# Side-chain requirements of a minibinder against YbeY

The target is the endoribonuclease YbeY from Pseudomonadota.

Target sequence: MKEPHPSSPPSSAPRAPSSLSGGRRAGAKGEQLRVDVIRRVRAWAPSARTISRWAAAALGRRARGAELAVRVVGPAESRRLNARFRGRDKPTNVLSFPGPLLPVPARGVALPLGDLVICPKVLETEAREQGKTLRAHWAHLVVHGVLHLVGYDHEREADARRMERREIDVLRRLGFPNPYRSA

Starting minibinder sequence: MLNIRDITSLDFYLYYLELKLAIKRGSSYEELLKIFEKFINHFSPLLKDKRIRVYFEYYKKQMEKELEKFLKQ

Folding the sequences together gives this model.
């Protein structure tokens, strides 16, 4: 039985659809990643097209036939969600909520990877403090959040290093510096 | 007007999470049923949309399993 943990969203990333496993590859025409951006605040955020490109780079073949939601929220909404899911009563940069675990994909419905909840106010502060462009910081957190949705974990140190290596590789291909380099 | 595209799996998960947290804090079965009824009432008018229907049925089943488990303890 798969249960969500009290401090986390529903467990594990959505499984690849078995009915669509007939050899389709990432980037096939007509099966691009669908990204819906839901803006709850007026702060700057990249376009849905840009977020889709960054997320697809992180997903690779898993982008095919998938759907991602990105909620752009203020600090109060970020804090409420962080408190309820993580037990931390403060806003945070990104929260990842995996989508439902569908054993067989519904016909005509994209595979729901889940939601990223991103707080631009936190990202703006972090980017300034870390000497990063806001765009680079956004790209990093979108890639980070998407990797989390597909099952990367950073709770244990070995898993964190594996996730970081993947993030660095994806961001390099997108033309961004290693986000884990000091200065 | 209603914007179906702004409804995502997170909206369904939040009801499921509310149920799970209520169980953890020792709420009565009557209180748990009220959460489940809110979930049903909120999404029932939207079930013409296939994507919404898929998410609804998934989380409805998850919540039903939690209620069944609660009754057996």
């Amino acid at each position: 039985m798969k249960e969500p943990h009290p401090s986390s969203p529903p467990s594990s990333a959505p499984r690849a659809p078995s009915s669509l496993s007939g050899g389709r590859r990432a980037g096939a025409k007509g099966e691009q990643l669908r990204v819906d951006v839901i803006r709850r605040v007026r702060a700057w955020a990249p376009s849905a097209r840009t977020i889709s490109r960054w997320a697809a780079a992180a997903l690779g073949r898993r982008a095919r036939g998938a759907e991602l939601a990105v909620r752009v929220v203020g600090p109060a909404e970020s804090r409420r969600l962080n408190a309820r899911f993580r037990g931390r009563d403060k806003p945070t940069n990104v929260l990842s909520f995996p989508g439902p675990l569908l054993p067989v994909p519904a016909r005509g419905v994209a595979l729901p990877l889940g939601d990223l909840v991103i707080c631009p106010k936190v990202l703006e502060t972090e980017a300034r403090e870390q000497g990063k462009t806001l765009r680079a910081h956004w790209a990093h957190l979108v890639v980070h959040g998407v990797l989390h949705l597909v099952g990367y974990d950073h709770e244990r140190e070995a898993d964190a290093r594996r996730m970081e290596r993947r993030e660095i590789d994806v961001l390099r291909r997108l033309g961004f510096p290693n986000p884990y380099r000091s200065a | 007007m209603l914007n179906i595209r702004d409804i995502t799996s997170l909206d369904f998960y939040l009801y499921y999470l509310e149920l799970k947290l209520a169980i953890k804090r020792g709420s009565s079965y009557e209180e748990l049923l009220k959460i489940f009824e809110k979930f049903i009432n909120h999404f029932s008018p939207l079930l013409k949309d296939k994507r919404i229907r898929v998410y609804f049925e998934y989380y409805k089943k998850q919540m039903e399993k939690e209620l069944e488990k609660f009754l057996k303890q």

Every structure and binding outcome described here comes from computation rather than experiment.

## Helix 1 and the target's phenylalanines

Trial 1 puts asparagine in place of the binder's Tyr13, a helix 1 residue that rests against the target's Phe85 and Phe97. With the starting design as the baseline, the edit raises predicted affinity, and it is carried forward. Asn13 hydrogen-bonds to the target backbone at Pro98, and the binder shifts: its Leu17 reaches Phe97, while its Glu18 meets Phe85 and forms a salt bridge with the target's Arg84. The smaller side chain may let the helix settle more favorably.

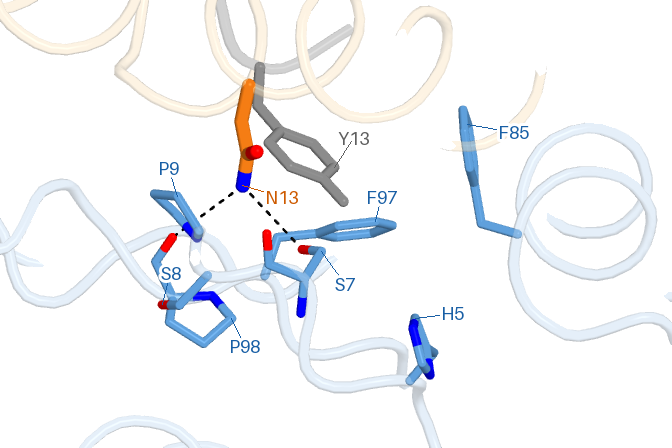
Asparagine (orange) in place of Tyr13 (gray), with target residues in blue, including Phe85, Phe97 and Pro98. These views use one predicted model apiece and draw its polar contacts as dashes; a bond that most other predictions lack is treated as absent in the text.

Trial 2 puts lysine in place of Leu10 and serine in place of Glu18 on the same helix. Leu10 lies against the target's Arg71, Phe97 and Asp115, its backbone hydrogen-bonding to the last, while Glu18 engages Arg84 and Phe85. The modelled interface after these edits is plausibly far less stable, and both are dropped. No reliable pose emerges. A positive charge beside Arg71 and the loss of a salt bridge are both possible causes.

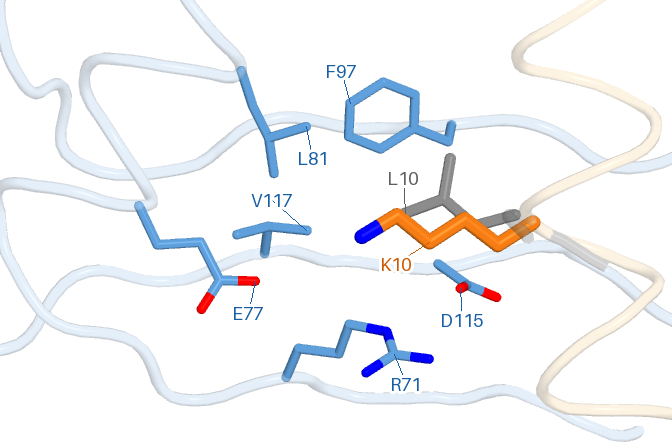
Lysine in place of Leu10, near the target's Arg71, Phe97, Asp115 and Val117.

Trial 3 puts glutamine in place of the binder's Leu17, which touches both target phenylalanines, and asparagine in place of Val54, which meets the target's Leu102 from helix 3. When these edits are applied, binding is expected to strengthen, and both are kept. Gln17 retains the aromatic contacts and hydrogen-bonds to the Pro98 backbone, whereas Asn54 has no lasting partner.

The pose also moves. The binder's Thr8 and Leu10 gain contacts with the target's Ile38 and Val117, respectively, and Asn13 bonds to the Phe97 backbone. Meanwhile, the binder's Asp6 draws away from Ile38, and Thr8 gives up hydrogen bonds to Arg71 and Asp115. The benefit may lie in this overall reseating, and neither edit can be credited alone.

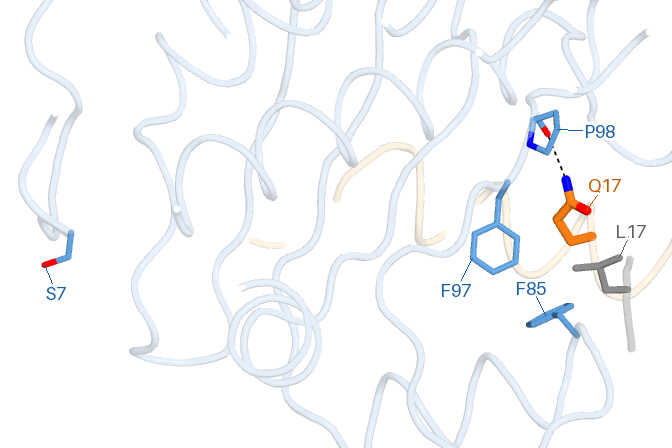
Glutamine in place of Leu17, near the target's Phe85, Phe97 and Pro98.

Trial 4 puts phenylalanine in place of the binder's Leu14, which contacts the target's Leu81, Phe85 and Phe97, and glutamine in place of Tyr59, which reaches the target's Pro100 from helix 3. The pair greatly weakens predicted affinity and is discarded. The binder cannot be placed with confidence, so no contacts explain the result. Crowding at position 14 or lost ring packing at position 59 could contribute.

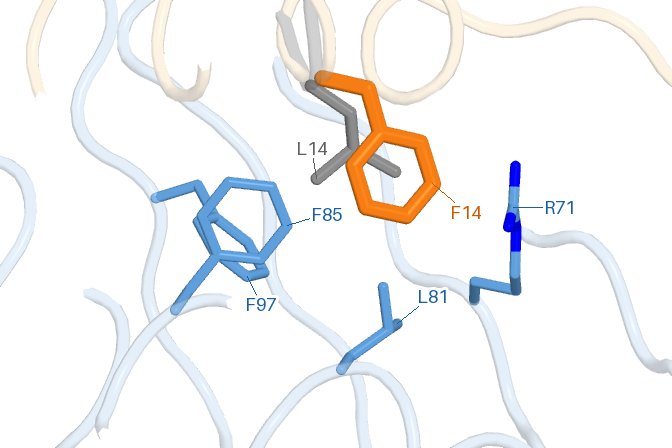
Phenylalanine in place of Leu14, laid onto the earlier design's pose near the target's Leu81, Phe85 and Phe97.

## Helix 3, the proline-rich loop and nearby acidic residues

Trial 5 puts alanine in place of the binder's Gln62, a helix 3 residue lying against the target's Pro100. The edit seems to help predicted binding, and it joins the best design so far. Ala62 still touches Pro100, so the contacts offer no clear explanation. A methyl group may suit the nonpolar proline ring better than a flexible amide does, and alanine also favors helices.

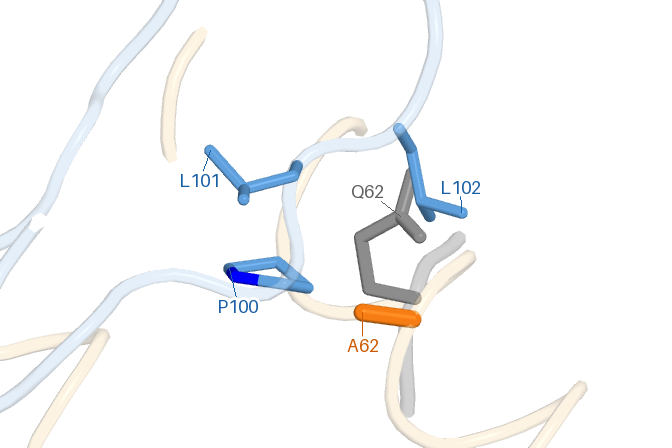
Alanine in place of Gln62, near the target's Pro100, Leu101 and Leu102.

Trial 6 puts asparagine in place of the binder's Tyr55, which leans on the target's Glu67 and hydrogen-bonds to both it and Asp36. Once the edit is introduced, the design is predicted to bind neither more tightly nor more weakly, and tyrosine stays. Asn55 keeps only the bond to Glu67. New contacts may compensate, since the binder's Leu21, Asn54 and Tyr59 now reach the target's Arg84, Val109 and Pro112, respectively.

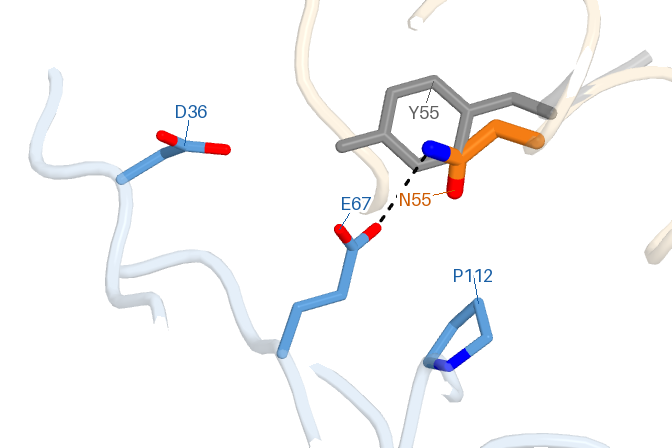
Asparagine in place of Tyr55, near the target's Asp36, Glu67 and Pro112.

Trial 7 puts tryptophan in place of the binder's Glu18, the partner of the target's Arg84, and phenylalanine in place of Tyr58. This helix 3 tyrosine nestles among the target's Pro100, Leu102, Val104, Leu111 and Pro112, and hydrogen-bonds to the backbone of Leu101 and Leu102. Relative to the best design so far, the edits keep predicted affinity at baseline, and neither is adopted. Trp18 lies against Arg84 and Phe85, while Phe58 preserves the ring's packing. The salt bridge and hydroxyl appear dispensable, unless the added tryptophan surface offsets their loss.

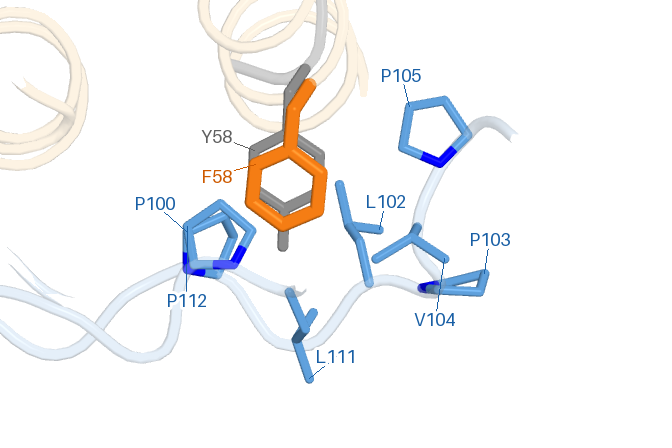
Phenylalanine in place of Tyr58, among the target's Pro100, Leu102, Val104, Leu111 and Pro112.

Trial 8 puts glycine in place of Lys65, which touches the target's Leu102 from farther along helix 3. The modelled interface is plausibly as stable as before, and lysine is retained. Gly65 makes no persistent contact, suggesting that the lysine's packing contributes little.

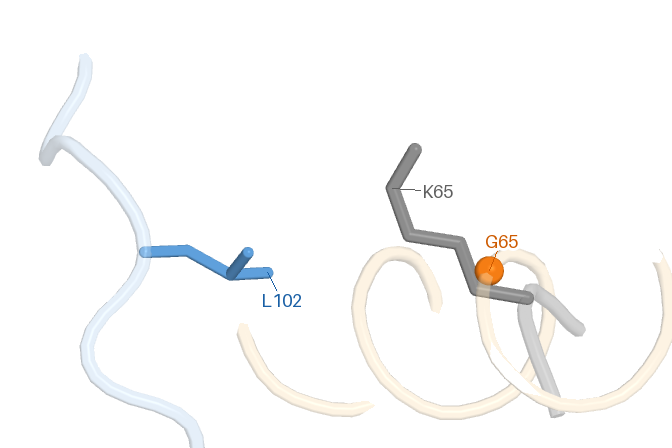
Glycine in place of Lys65, near the target's Leu102.

## The N-terminal loop, helix 1 and the periphery

Trial 9 puts glutamate in place of the binder's Asp11, which forms a salt bridge from helix 1 to the target's Arg71. With this edit, binding is expected to persist essentially unchanged, so aspartate remains. Glu11 forms the same bridge, and the flexible arginine probably accommodates either length of acid.

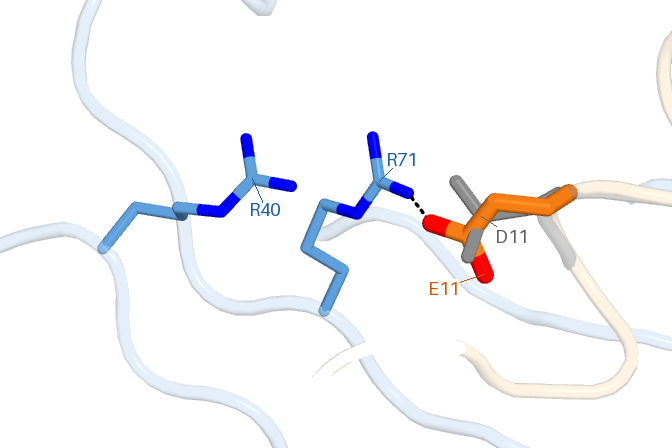
Glutamate in place of Asp11, near the target's Arg40 and Arg71.

Trial 10 puts isoleucine in place of Thr8 and valine in place of Ser9, where the binder's loop enters helix 1. Thr8 sits against the target's Asp36, Ile38 and Ala69, and Ser9 hydrogen-bonds to the target's Asp115. The pair sharply weakens computed affinity and is not kept. Ile8 finds no stable contact, and Val9 touches Ala69 but cannot replace the hydrogen bond. The binder's Leu10, Asp11 and Tyr55 also lose their respective links to Phe97, Arg71 and Asp36. Small hydroxyl-bearing residues may seat this junction, although the two effects cannot be separated.

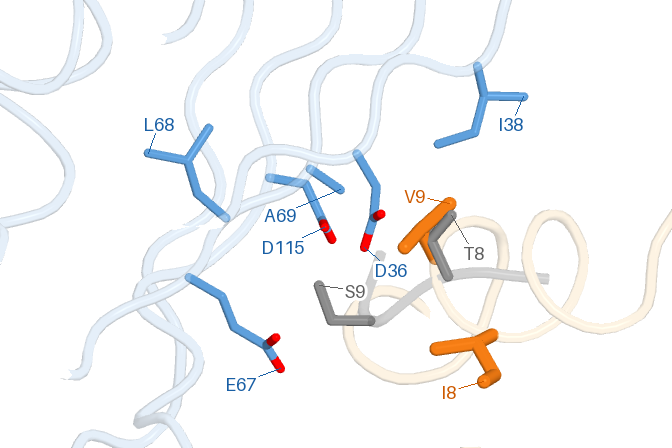
Isoleucine in place of Thr8 and valine in place of Ser9, near the target's Asp36, Ile38, Ala69 and Asp115.

Trial 11 puts valine in place of Ile4 in the binder's loop and aspartate in place of Asn41 in helix 2. Neither original residue consistently touches the target. The pair seems neutral for predicted binding and is set aside. The replacements are equally disengaged, which probably explains the result.

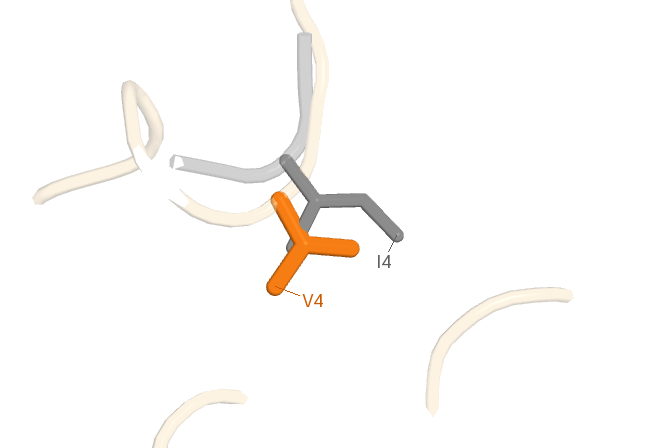
Valine in place of Ile4, with no target residue close enough to be drawn.

Trial 12 puts phenylalanine in place of the binder's Gln17, which contacts the target's Phe85 and Phe97 and bonds to the Pro98 backbone. The design becomes neither a tighter nor a weaker binder in the prediction, and glutamine stays. Phe17 rests against all three residues without the hydrogen bond. Elsewhere on the binder, Asn13 bonds to the Pro98 backbone, Leu14 gains the target's Leu81, and Leu21 loses Phe85. These exchanges may balance, so the glutamine's hydrogen bond appears replaceable.

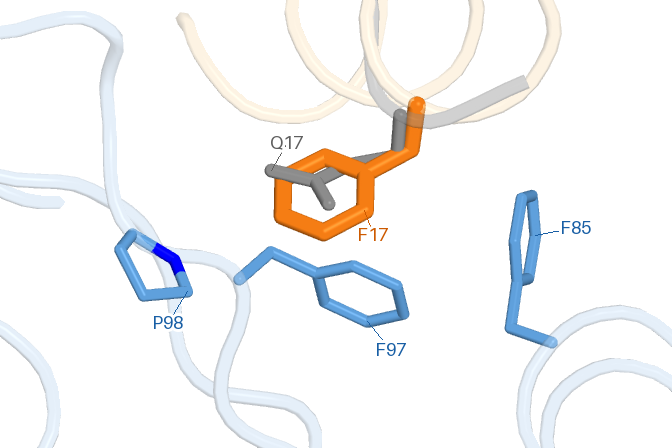
Phenylalanine in place of Gln17, near the target's Phe85, Phe97 and Pro98.

Trial 13 puts glutamate in place of both the binder's Asp6, a loop residue that only grazes the target's Ile38, and its Lys65, which meets the target's Leu102. Against the best design so far, predicted affinity stays at baseline, and neither edit is retained. Both glutamates reproduce the earlier contacts, suggesting little sensitivity to length at position 6 or charge at position 65.

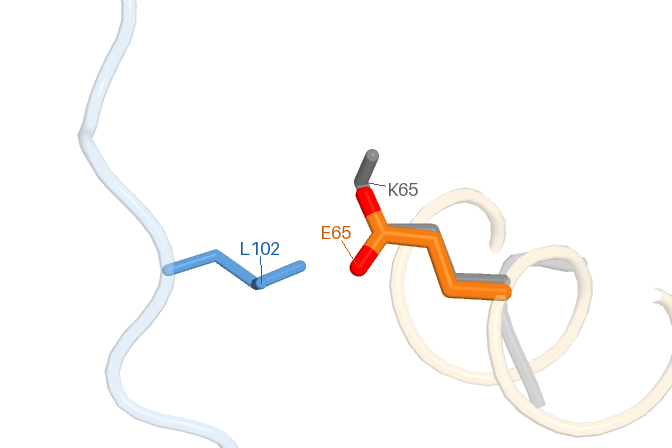
Glutamate in place of Lys65, near the target's Leu102.

## The surface around Asp115, Pro100 and Glu67

Trial 14 puts histidine in place of both Ser9 and Asn13 in helix 1. Each original residue hydrogen-bonds to the target's Asp115, and Asn13 also bonds to the Phe97 backbone. The modelled interface is plausibly much less stable, and the pair is dropped. Both histidines still bond to Asp115. His9 presses against the target's Pro112, Gly114 and Asp115, while His13 meets Phe97 and Pro98 and bonds to the latter's backbone. However, the binder shifts and its Thr8 leaves Ala69. The larger rings may displace the helix in a way that added contacts cannot repay.

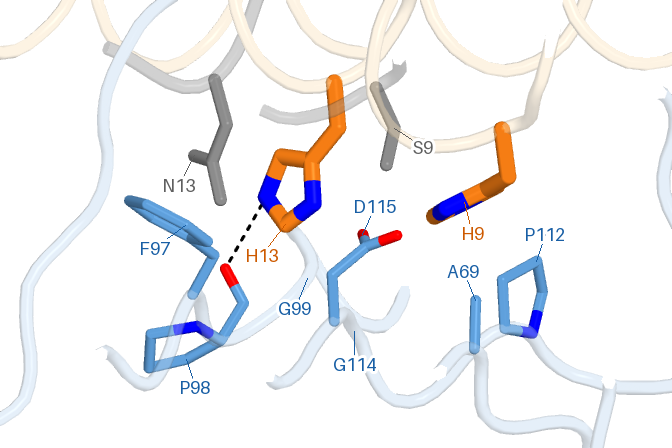
Histidine in place of both Ser9 and Asn13, near the target's Phe97, Pro98, Pro112, Gly114 and Asp115.

Trial 15 puts phenylalanine in place of the binder's Tyr59, which rests on the target's Pro100. When the edit is applied, binding is expected to hold steady, and tyrosine is kept. Phe59 contacts Pro100 and Pro112, and the binder's Asn13 gains a bond to the Pro98 backbone. The ring seems sufficient here without its hydroxyl.

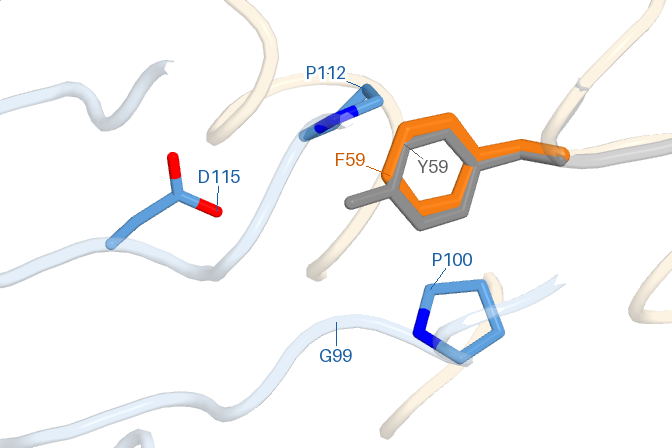
Phenylalanine in place of Tyr59, near the target's Pro100 and Pro112.

Trial 16 puts valine in place of the binder's Asn13, which hydrogen-bonds to Asp115 and the Phe97 backbone, and leucine in place of its Tyr58, which packs into and bonds with the target's proline-rich loop. The pair greatly weakens predicted affinity and is discarded. Val13 touches Phe97 and Asp115 without bonding to them. Leu58 keeps Pro100, Leu102 and Pro112 but loses Val104, Leu111 and the backbone bonds. The binder's Leu14 gains Leu81, while its Thr8 and Tyr55 part from Ala69 and Asp36, respectively. A nonpolar group against Asp115, reduced coverage of the loop, or both may be responsible.

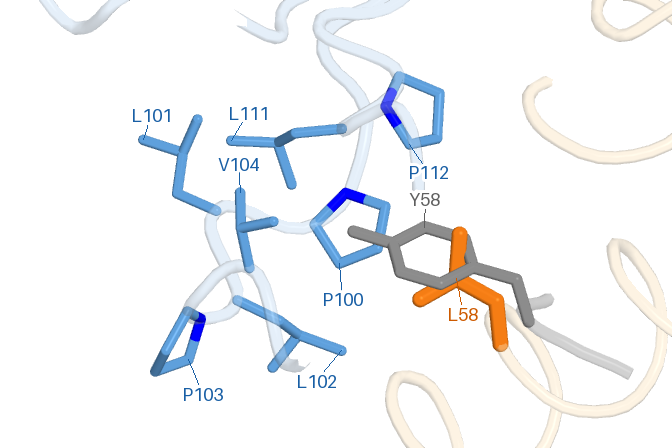
Leucine in place of Tyr58, near the target's Pro100, Leu102, Val104, Leu111 and Pro112.

Trial 17 puts lysine in place of the binder's Tyr55, the hydrogen-bonding partner of the target's Asp36 and Glu67. The edit seems neutral for computed binding and is not adopted. Lys55 forms a salt bridge with Glu67, which may make up for the tyrosine's lost interactions.

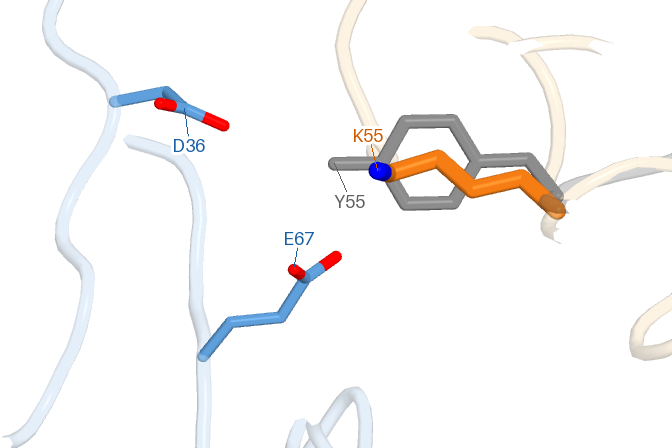
Lysine in place of Tyr55, near the target's Asp36 and Glu67.

## The interface as a whole

The best design overall is the one reached in trial 5, which is predicted to bind far better than the start and has a confidently modelled interface. It carries asparagine in place of Tyr13, glutamine in place of Leu17, asparagine in place of Val54 and alanine in place of Gln62.

Final minibinder sequence: MLNIRDITSLDFNLYYQELKLAIKRGSSYEELLKIFEKFINHFSPLLKDKRIRNYFEYYKKAMEKELEKFLKQ

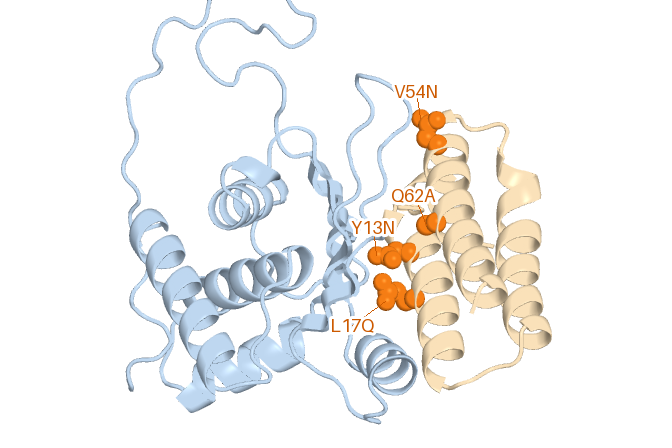
The final complex, with the target in pale blue, the binder in pale orange and side chains that differ from the start as orange spheres.

The predictions favor a binder that combines compact polar residues with hydrophobic packing along helix 1 and the loop before it. Its Thr8 sits against the target's strands, and its Ser9 and Asn13 hydrogen-bond to the target's Asp115. Leucines at binder positions 10 and 14, with glutamine or phenylalanine at 17, cover the target's Phe85 and Phe97 patch, while either acidic residue at 11 pairs with the target's Arg71.

On helix 3, the predictions favor aromatic rings at 58 and 59 and alanine at 62, all against the target's loop around Pro100. Position 55 accepts tyrosine, asparagine or lysine, each able to engage the target's Glu67. Binder positions 4, 6, 41 and 65 appear tolerant of the changes tried.

The predictions disfavor nonpolar replacements at 8 and 9, histidines at 9 and 13, lysine at 10 with serine at 18, phenylalanine at 14 with glutamine at 59, and valine at 13 with leucine at 58. Because each of these large predicted losses comes from two edits made together, the caution applies most firmly to the combinations.